# Nanobody substitutions against a DUF465 domain-containing protein

A single glutamate on a helix of the target, a DUF465 domain-containing protein, hydrogen-bonds to the backbone of consecutive residues in the nanobody's CDR3. All structures and binding effects described here are computed, and none has been measured.

Target sequence: MQTAKYTELPNVTQHLSIQQLEQEHSLYDRRLDTLRSKLFLTEPEKLEEIRLKKLKLSLKDEMERLRRMEASDSQH

Starting nanobody (VHH): QLQLVESGGGLVQAGGSMRLSCAASINLHFFEVGWHRQAPGKQRELVAKILLDETDYADSVKGRFTISRDNTKNTVYLQMNSLKVEDTAVYYCAATFVMLKPAYWGQGTQVTVSS

The predicted pose of the binder on its target:
């Protein structure tokens, strides 16, 4: 048996929860807030800010899609 | 739920080409998506990864393999050209949050390169 430390067995079906998406989104917000509060950004930090804005938008769209699905299920 | 399904593997002669697909049940755009491979008796290694439009490759496959994404199909591809016997492995697709870990994995697809 392989050690769990170095190799994890693949799980073909994995649960992706809205809470995980919210957690990731919150981490993007915190990092963006930090970058926006600095007087000076390095070139890597400028690129990171652009990247995080794009990722945040894409993540927000998926979160809203999942929330609409959950709200519909609850309102039967 | 996140489900990643690899396809496109099989038997190919050395020097040949093959395209692997990693299809997802949700939008992959906000994930870093990577192809990994594991040959018998070896540790799993990263082969290629894509985040937004940024790509990166293992030295052993640069110039021969290309990772790409079709945003309309929730699918990430690995185009493998000039295949060598040492490319023989089970190839796995993985999607990873940029900030959070761990990765979400597919079941794998076998690639066998014969001489």

Numbering is sequential along each chain and follows no antibody scheme. The glutamate is target E24, and its partners are binder V98, M99 and L100. CDR1 and CDR2 meet another helical stretch, from target R51 to E62, while the framework reaches the loop around target Q14.

## 1. L51→Q

Predicted affinity falls far below that of the starting design with L51→Q. In CDR2, L51 rests against target L55, and the mutant has no reliably modelled binding position. A polar amide is probably a poor partner for that leucine, and L51 stays.

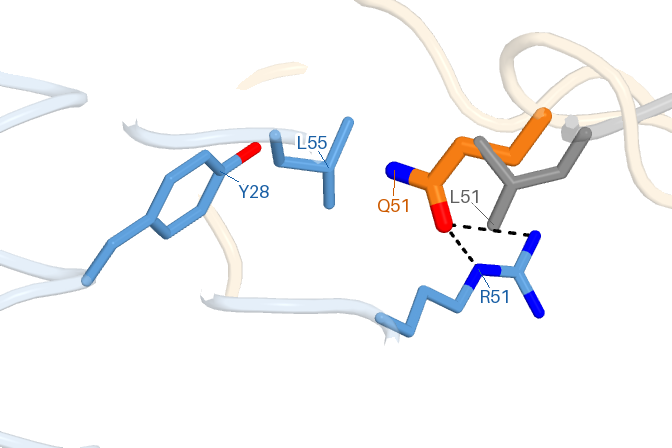
L51→Q near target Y28, R51 and L55, with the old side chain gray, the new one orange and target residues blue. Throughout, dashed lines are the polar contacts of just the one model drawn; only those that persist from model to model count as bonds in the text.

## 2. F97→I

For F97→I, the prediction is much weaker binding than the start. F97 in CDR3 lies across target L16, Q20, L21 and E24, whereas the mutant cannot be placed with confidence. Isoleucine is also hydrophobic, so the difficulty may be its shape, which branches right beside the backbone.

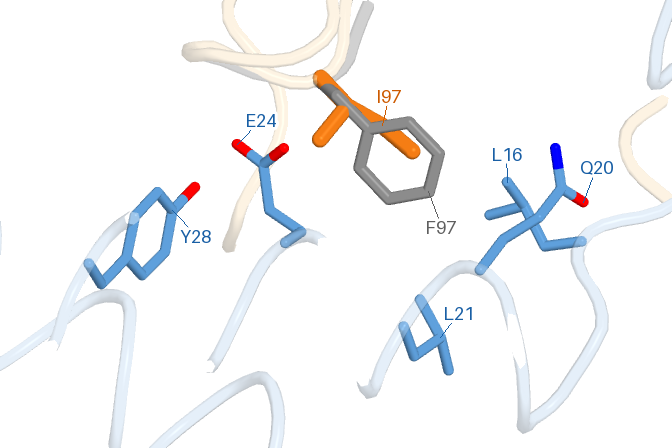
F97→I with target L16, Q20, L21, E24 and Y28.

## 3. Y104→H

The expected effect of Y104→H is weaker binding. Y104, at the end of CDR3, contacts target Q14 and L16 and hydrogen-bonds to target Q20. The mutant's placement is uncertain, but a small polar ring plausibly offers this patch too little hydrophobic surface.

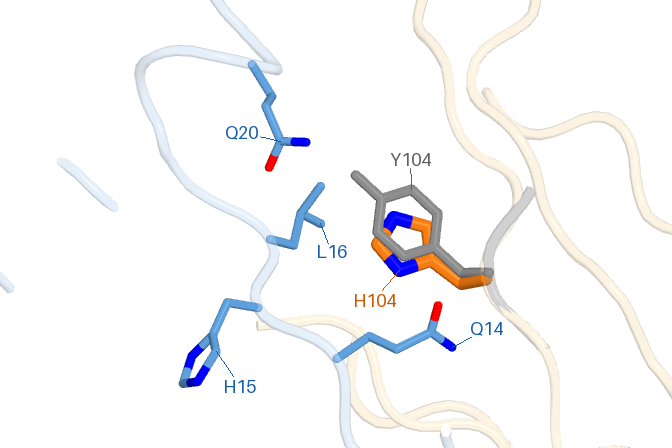
Y104→H laid onto the earlier design's pose, with target Q14, H15, L16 and Q20.

## 4. F97→H

Modelled affinity is greatly diminished by F97→H. No dependable arrangement emerges to replace the phenylalanine's contacts. Histidine may be too polar to sit beside target L16 and L21, and the start remains the best design so far.

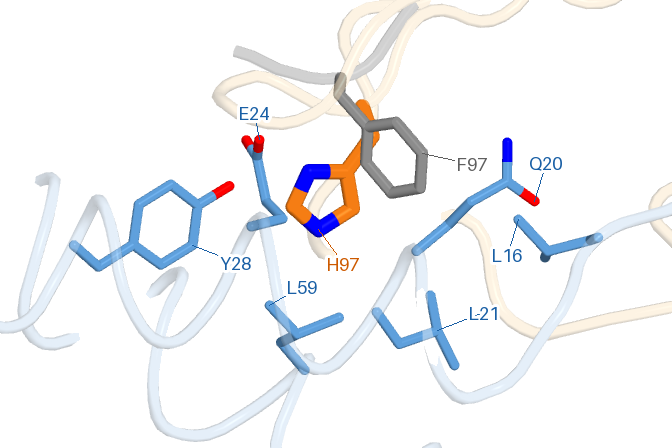
F97→H superposed on the earlier design's pose, with target L16, Q20, L21 and E24.

## 5. A103→L

For A103→L, predicted binding is about unchanged. A103 in CDR3 only grazes target Q14, and leucine adds just a glancing contact with target Y6. Elsewhere, binder N27 loses its hydrogen bond to target S58, and binder Y104 leaves target L16. The extra bulk appears to buy little, and alanine stays.

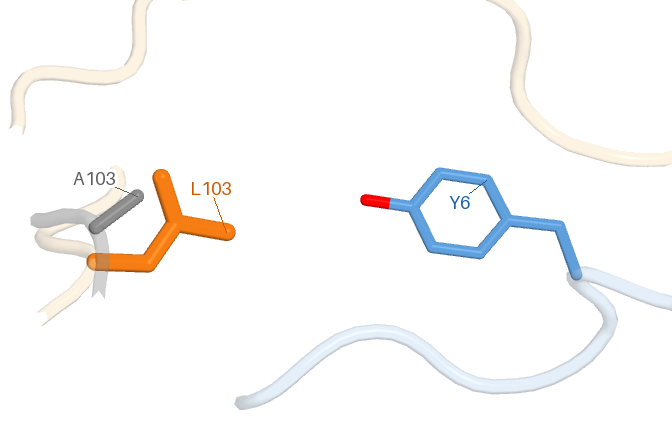
A103→L beside target Y6.

## 6. V98→L

V98→L is expected to make binding much weaker. V98 in CDR3 bonds to target E24 through its backbone while its side chain meets target L55. The mutant yields no trustworthy pose. Moving the branch point away from the backbone may disturb the loop shape that faces the glutamate.

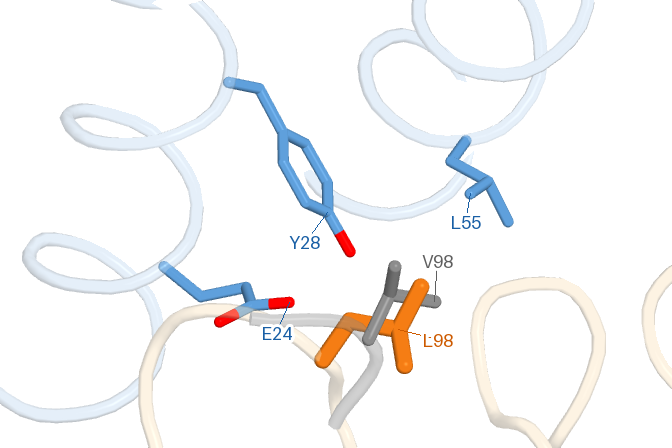
V98→L laid onto the earlier design's pose, with target E24, Y28 and L55.

## 7. L52→E

Computed affinity drops with L52→E. Binder L52 in CDR2 lies against target R51, K54 and L55, and glutamate keeps only R51 and L55. Binder F31 and V98 also lose their packing against target L16 and L55, respectively. Although the nearby positive charges seem to invite an acid, arginine and lysine have long hydrocarbon stems, which leucine probably covers better.

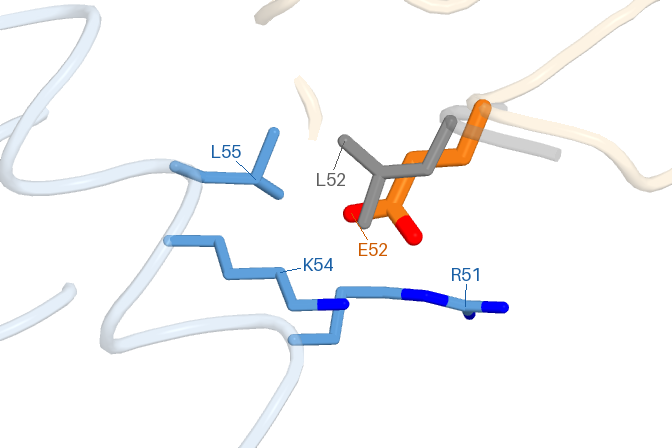
L52→E with target R51, K54 and L55.

## 8. F97→L

For F97→L, the prediction is improved binding over the start. Where phenylalanine spans target L16, Q20, L21 and E24, leucine packs only against E24, so the contacts do not explain the gain. A smaller hydrophobic side chain with no branch beside the backbone may let CDR3 settle more comfortably. This mutant becomes the best design so far.

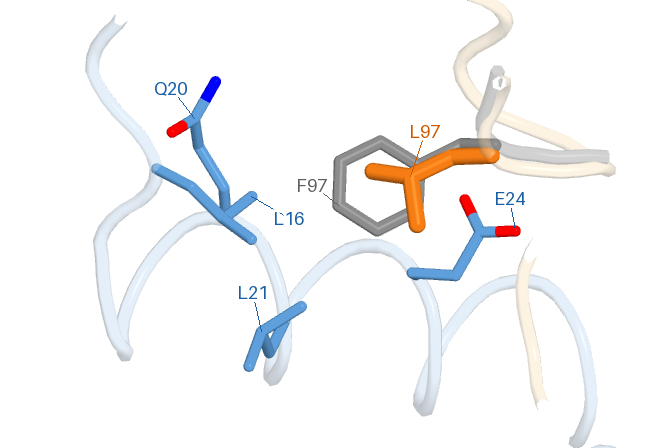
F97→L with target L16, Q20, L21 and E24.

## 9. F30→Y

F30→Y is expected to leave binding neither stronger nor weaker. F30 in CDR1 bridges the helical stretches, touching target L21, S58, L59 and E62, and tyrosine keeps all but L21. Binder L2 trades packing against target L16 for a backbone hydrogen bond with target Q14, and binder N27 leaves target E62. These shifts may offset one another, and F30 stays.

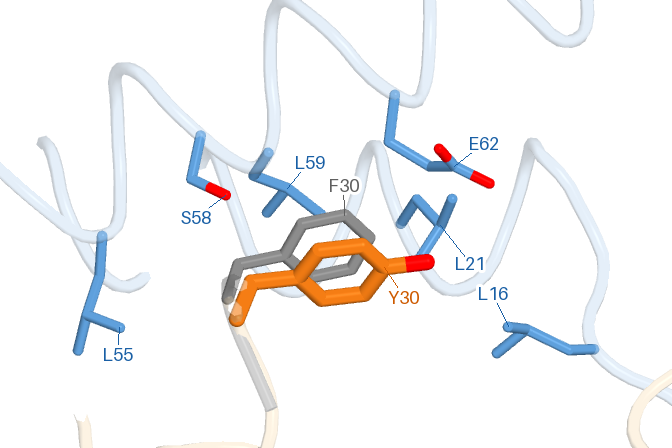
F30→Y with target L21, S58, L59 and E62.

## 10. H29→S + V98→I

Predicted affinity rises above the best design so far with H29→S + V98→I. In CDR1, serine keeps the hydrogen bond to target S58 but gives up histidine's packing there. In CDR3, isoleucine retains the backbone bond to target E24 and the contact with target L55, and also reaches target Y28. Binder L97 now meets target L21.

Unlike leucine, isoleucine preserves valine's branching at the β-carbon, which may explain why it is accommodated. Neither substitution is tested alone, so the gain belongs to the pair, and both are carried forward.

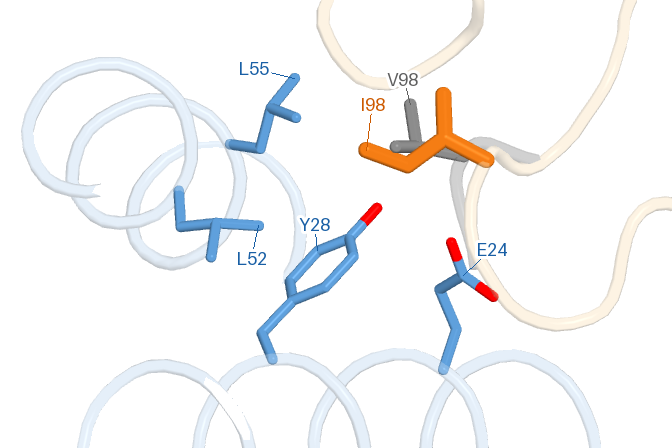
V98→I with target E24, Y28, L52 and L55.

## 11. L97→V

For L97→V, modelled binding is weaker than in the best design so far. Valine still touches target E24 but falls short of target L21, and binder L2 and N27 lose contact with target L16 and E62, respectively. Together with the isoleucine mutant at 97, this suggests that β-branching suits the position poorly. Leucine stays.

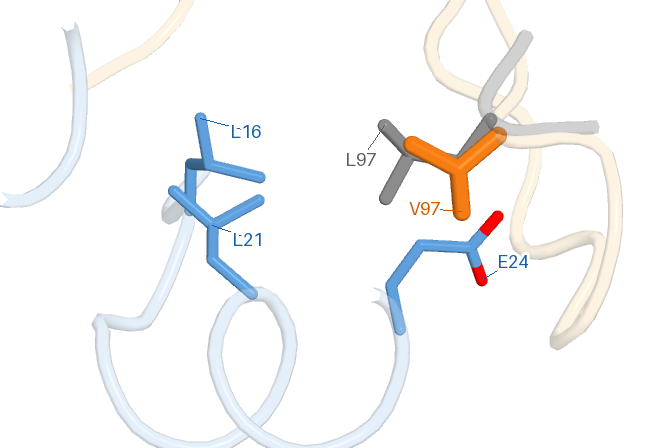
L97→V with target L16, L21 and E24.

## 12. P102→T

The expected effect of P102→T is stronger binding. P102 in CDR3 has no consistent contact with the target, threonine only brushes target Q20, and binder I98 loses target Y28. The contacts do not account for the improvement, though removing proline's ring may free the loop to adopt a better shape. T102 is carried forward.

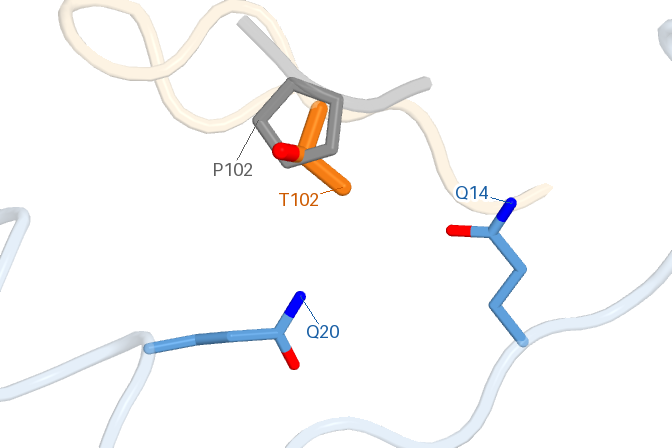
P102→T near target Q14 and Q20.

## 13. I26→L + Y104→L

Computed affinity is roughly retained with I26→L + Y104→L. I26 in CDR1 skims target L16, E62 and R65, whereas leucine settles against E62. At binder position 104, leucine keeps target Q14 but loses target L16 and the hydrogen bond to target Q20. Binder M99 gains target L52. The tyrosine's hydrogen bond seems dispensable in this setting, but neither substitution is kept.

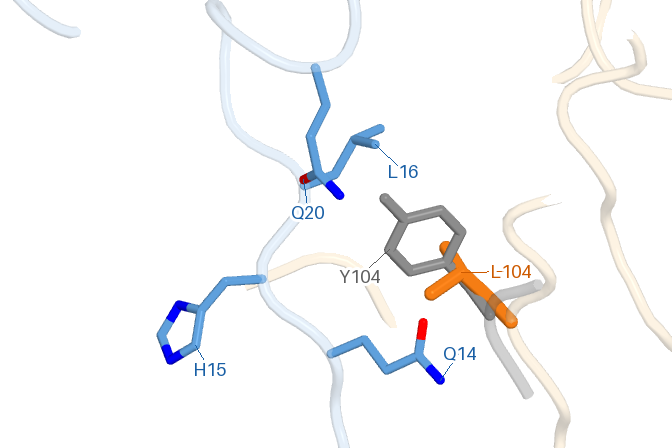
Y104→L with target Q14, H15, L16 and Q20.

## 14. F30→V + T102→L

For F30→V + T102→L, the prediction is little change in binding. Valine holds target S58 and L59 but loses L21 and E62, while leucine at 102 makes fuller contact with target Q20. Binder I26 gains target L16, and binder M99 gains target L52. Against that, binder S29 loses its bond to target S58, and binder I98 leaves target L55. One substitution could be masking the other, and neither is adopted.

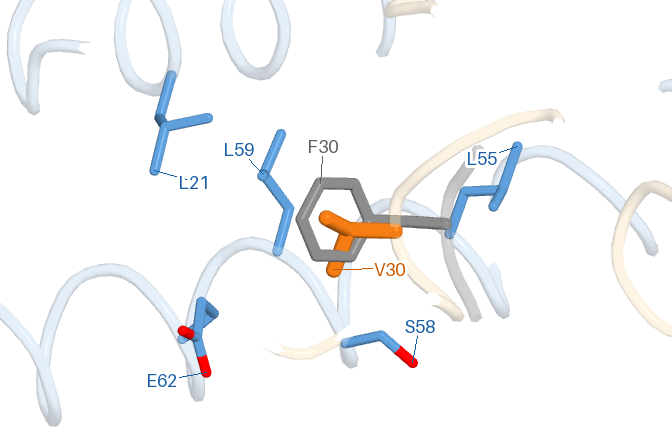
F30→V with target L21, L55, S58, L59 and E62.

## 15. F30→W

F30→W is expected to weaken binding. Tryptophan touches target L21, S58, L59 and E62 just as phenylalanine does, but binder L97 loses its contact with target L21. The larger ring may crowd the place where CDR1 and CDR3 converge, and F30 stays.

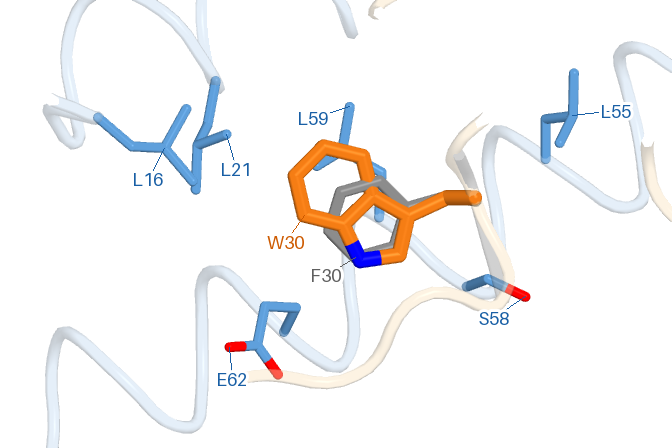
F30→W with target L21, S58, L59 and E62.

## 16. M99→L

Predicted affinity holds about level with M99→L. Both CDR3 residues make the backbone hydrogen bond to target E24 and lie against target L27 and Y28, though leucine lacks methionine's packing against the glutamate. Either hydrophobic side chain appears adequate, and methionine is retained.

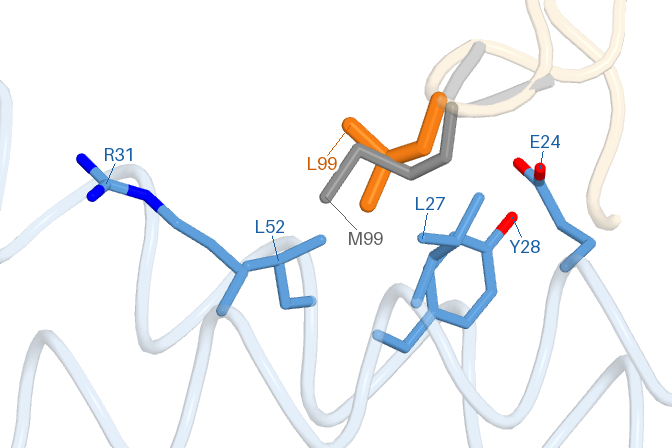
M99→L with target E24, L27, Y28, R31 and L52.

## 17. F31→D

For F31→D, modelled binding is far weaker than in the best design so far. F31 in CDR1 has only a light contact with target L16, yet the mutant cannot be positioned reliably. That contact alone does not explain so large a loss. The ring may support the binder's own loops, or a charge may be costly in these hydrophobic surroundings.

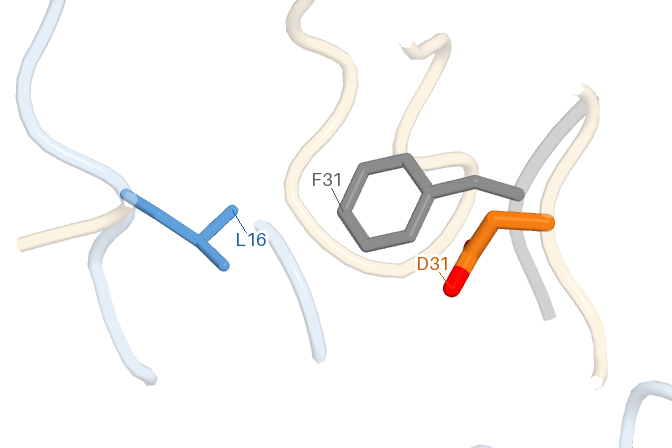
F31→D superposed on the earlier design's pose, beside target L16.

## 18. I26→L

On its own, I26→L is expected to leave binding much as it is. Glancing contacts with target L16, E62 and R65 give way to firmer packing against L16, and the substitution is not kept. Its small effect suggests that Y104→L is also close to neutral in the earlier pair.

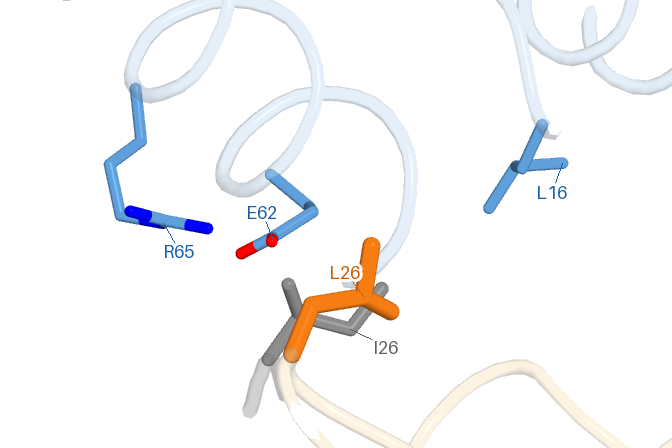
I26→L with target L16, E62 and R65.

## The resulting design and the target's preferences

The best design overall is mutant 12, carrying H29→S + F97→L + V98→I + P102→T. It is predicted to bind far better than the start, and its interface is modelled with confidence.

Final sequence: QLQLVESGGGLVQAGGSMRLSCAASINLSFFEVGWHRQAPGKQRELVAKILLDETDYADSVKGRFTISRDNTKNTVYLQMNSLKVEDTAVYYCAATLIMLKTAYWGQGTQVTVSS

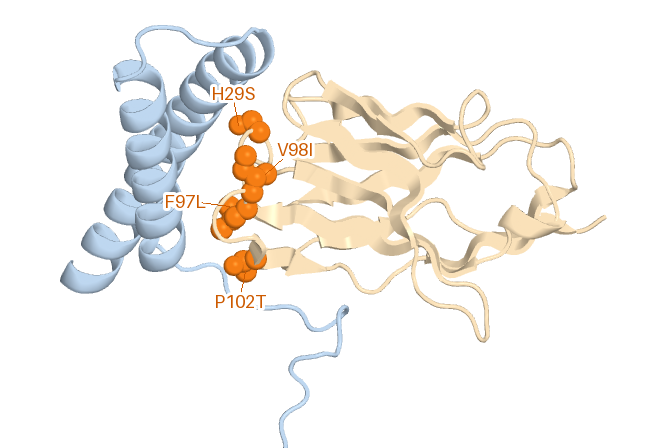
The whole final complex, with the target pale blue, the binder pale orange and side chains that differ from the start as orange spheres.

The predictions favor a CDR3 that presents the backbone of positions 98 to 100 to target E24 and surrounds it with hydrophobic side chains of the right shape. Leucine does best at binder 97, beside target L21, whereas binder 98 suits a β-branched isoleucine or valine against target L55. Methionine or leucine at 99 covers target L27 and Y28. Threonine is preferred to proline at 102, and 104 appears to accept tyrosine or leucine.

In CDR1, the favored design has phenylalanine at 30, where tyrosine is comparable, and keeps F31. Its S29 bonds to target S58, though the predicted benefit is seen only together with I98. In CDR2, leucines at 51 and 52 cover target R51 and L55, beside a salt bridge from binder E54 to target R51 that no mutant tests.

The predictions argue against glutamine at binder 51, acids at 31 and 52, and histidine at 97 or 104. Hydrophobic character alone is not enough, since they also disfavor tryptophan at 30, isoleucine or valine at 97, and leucine at 98.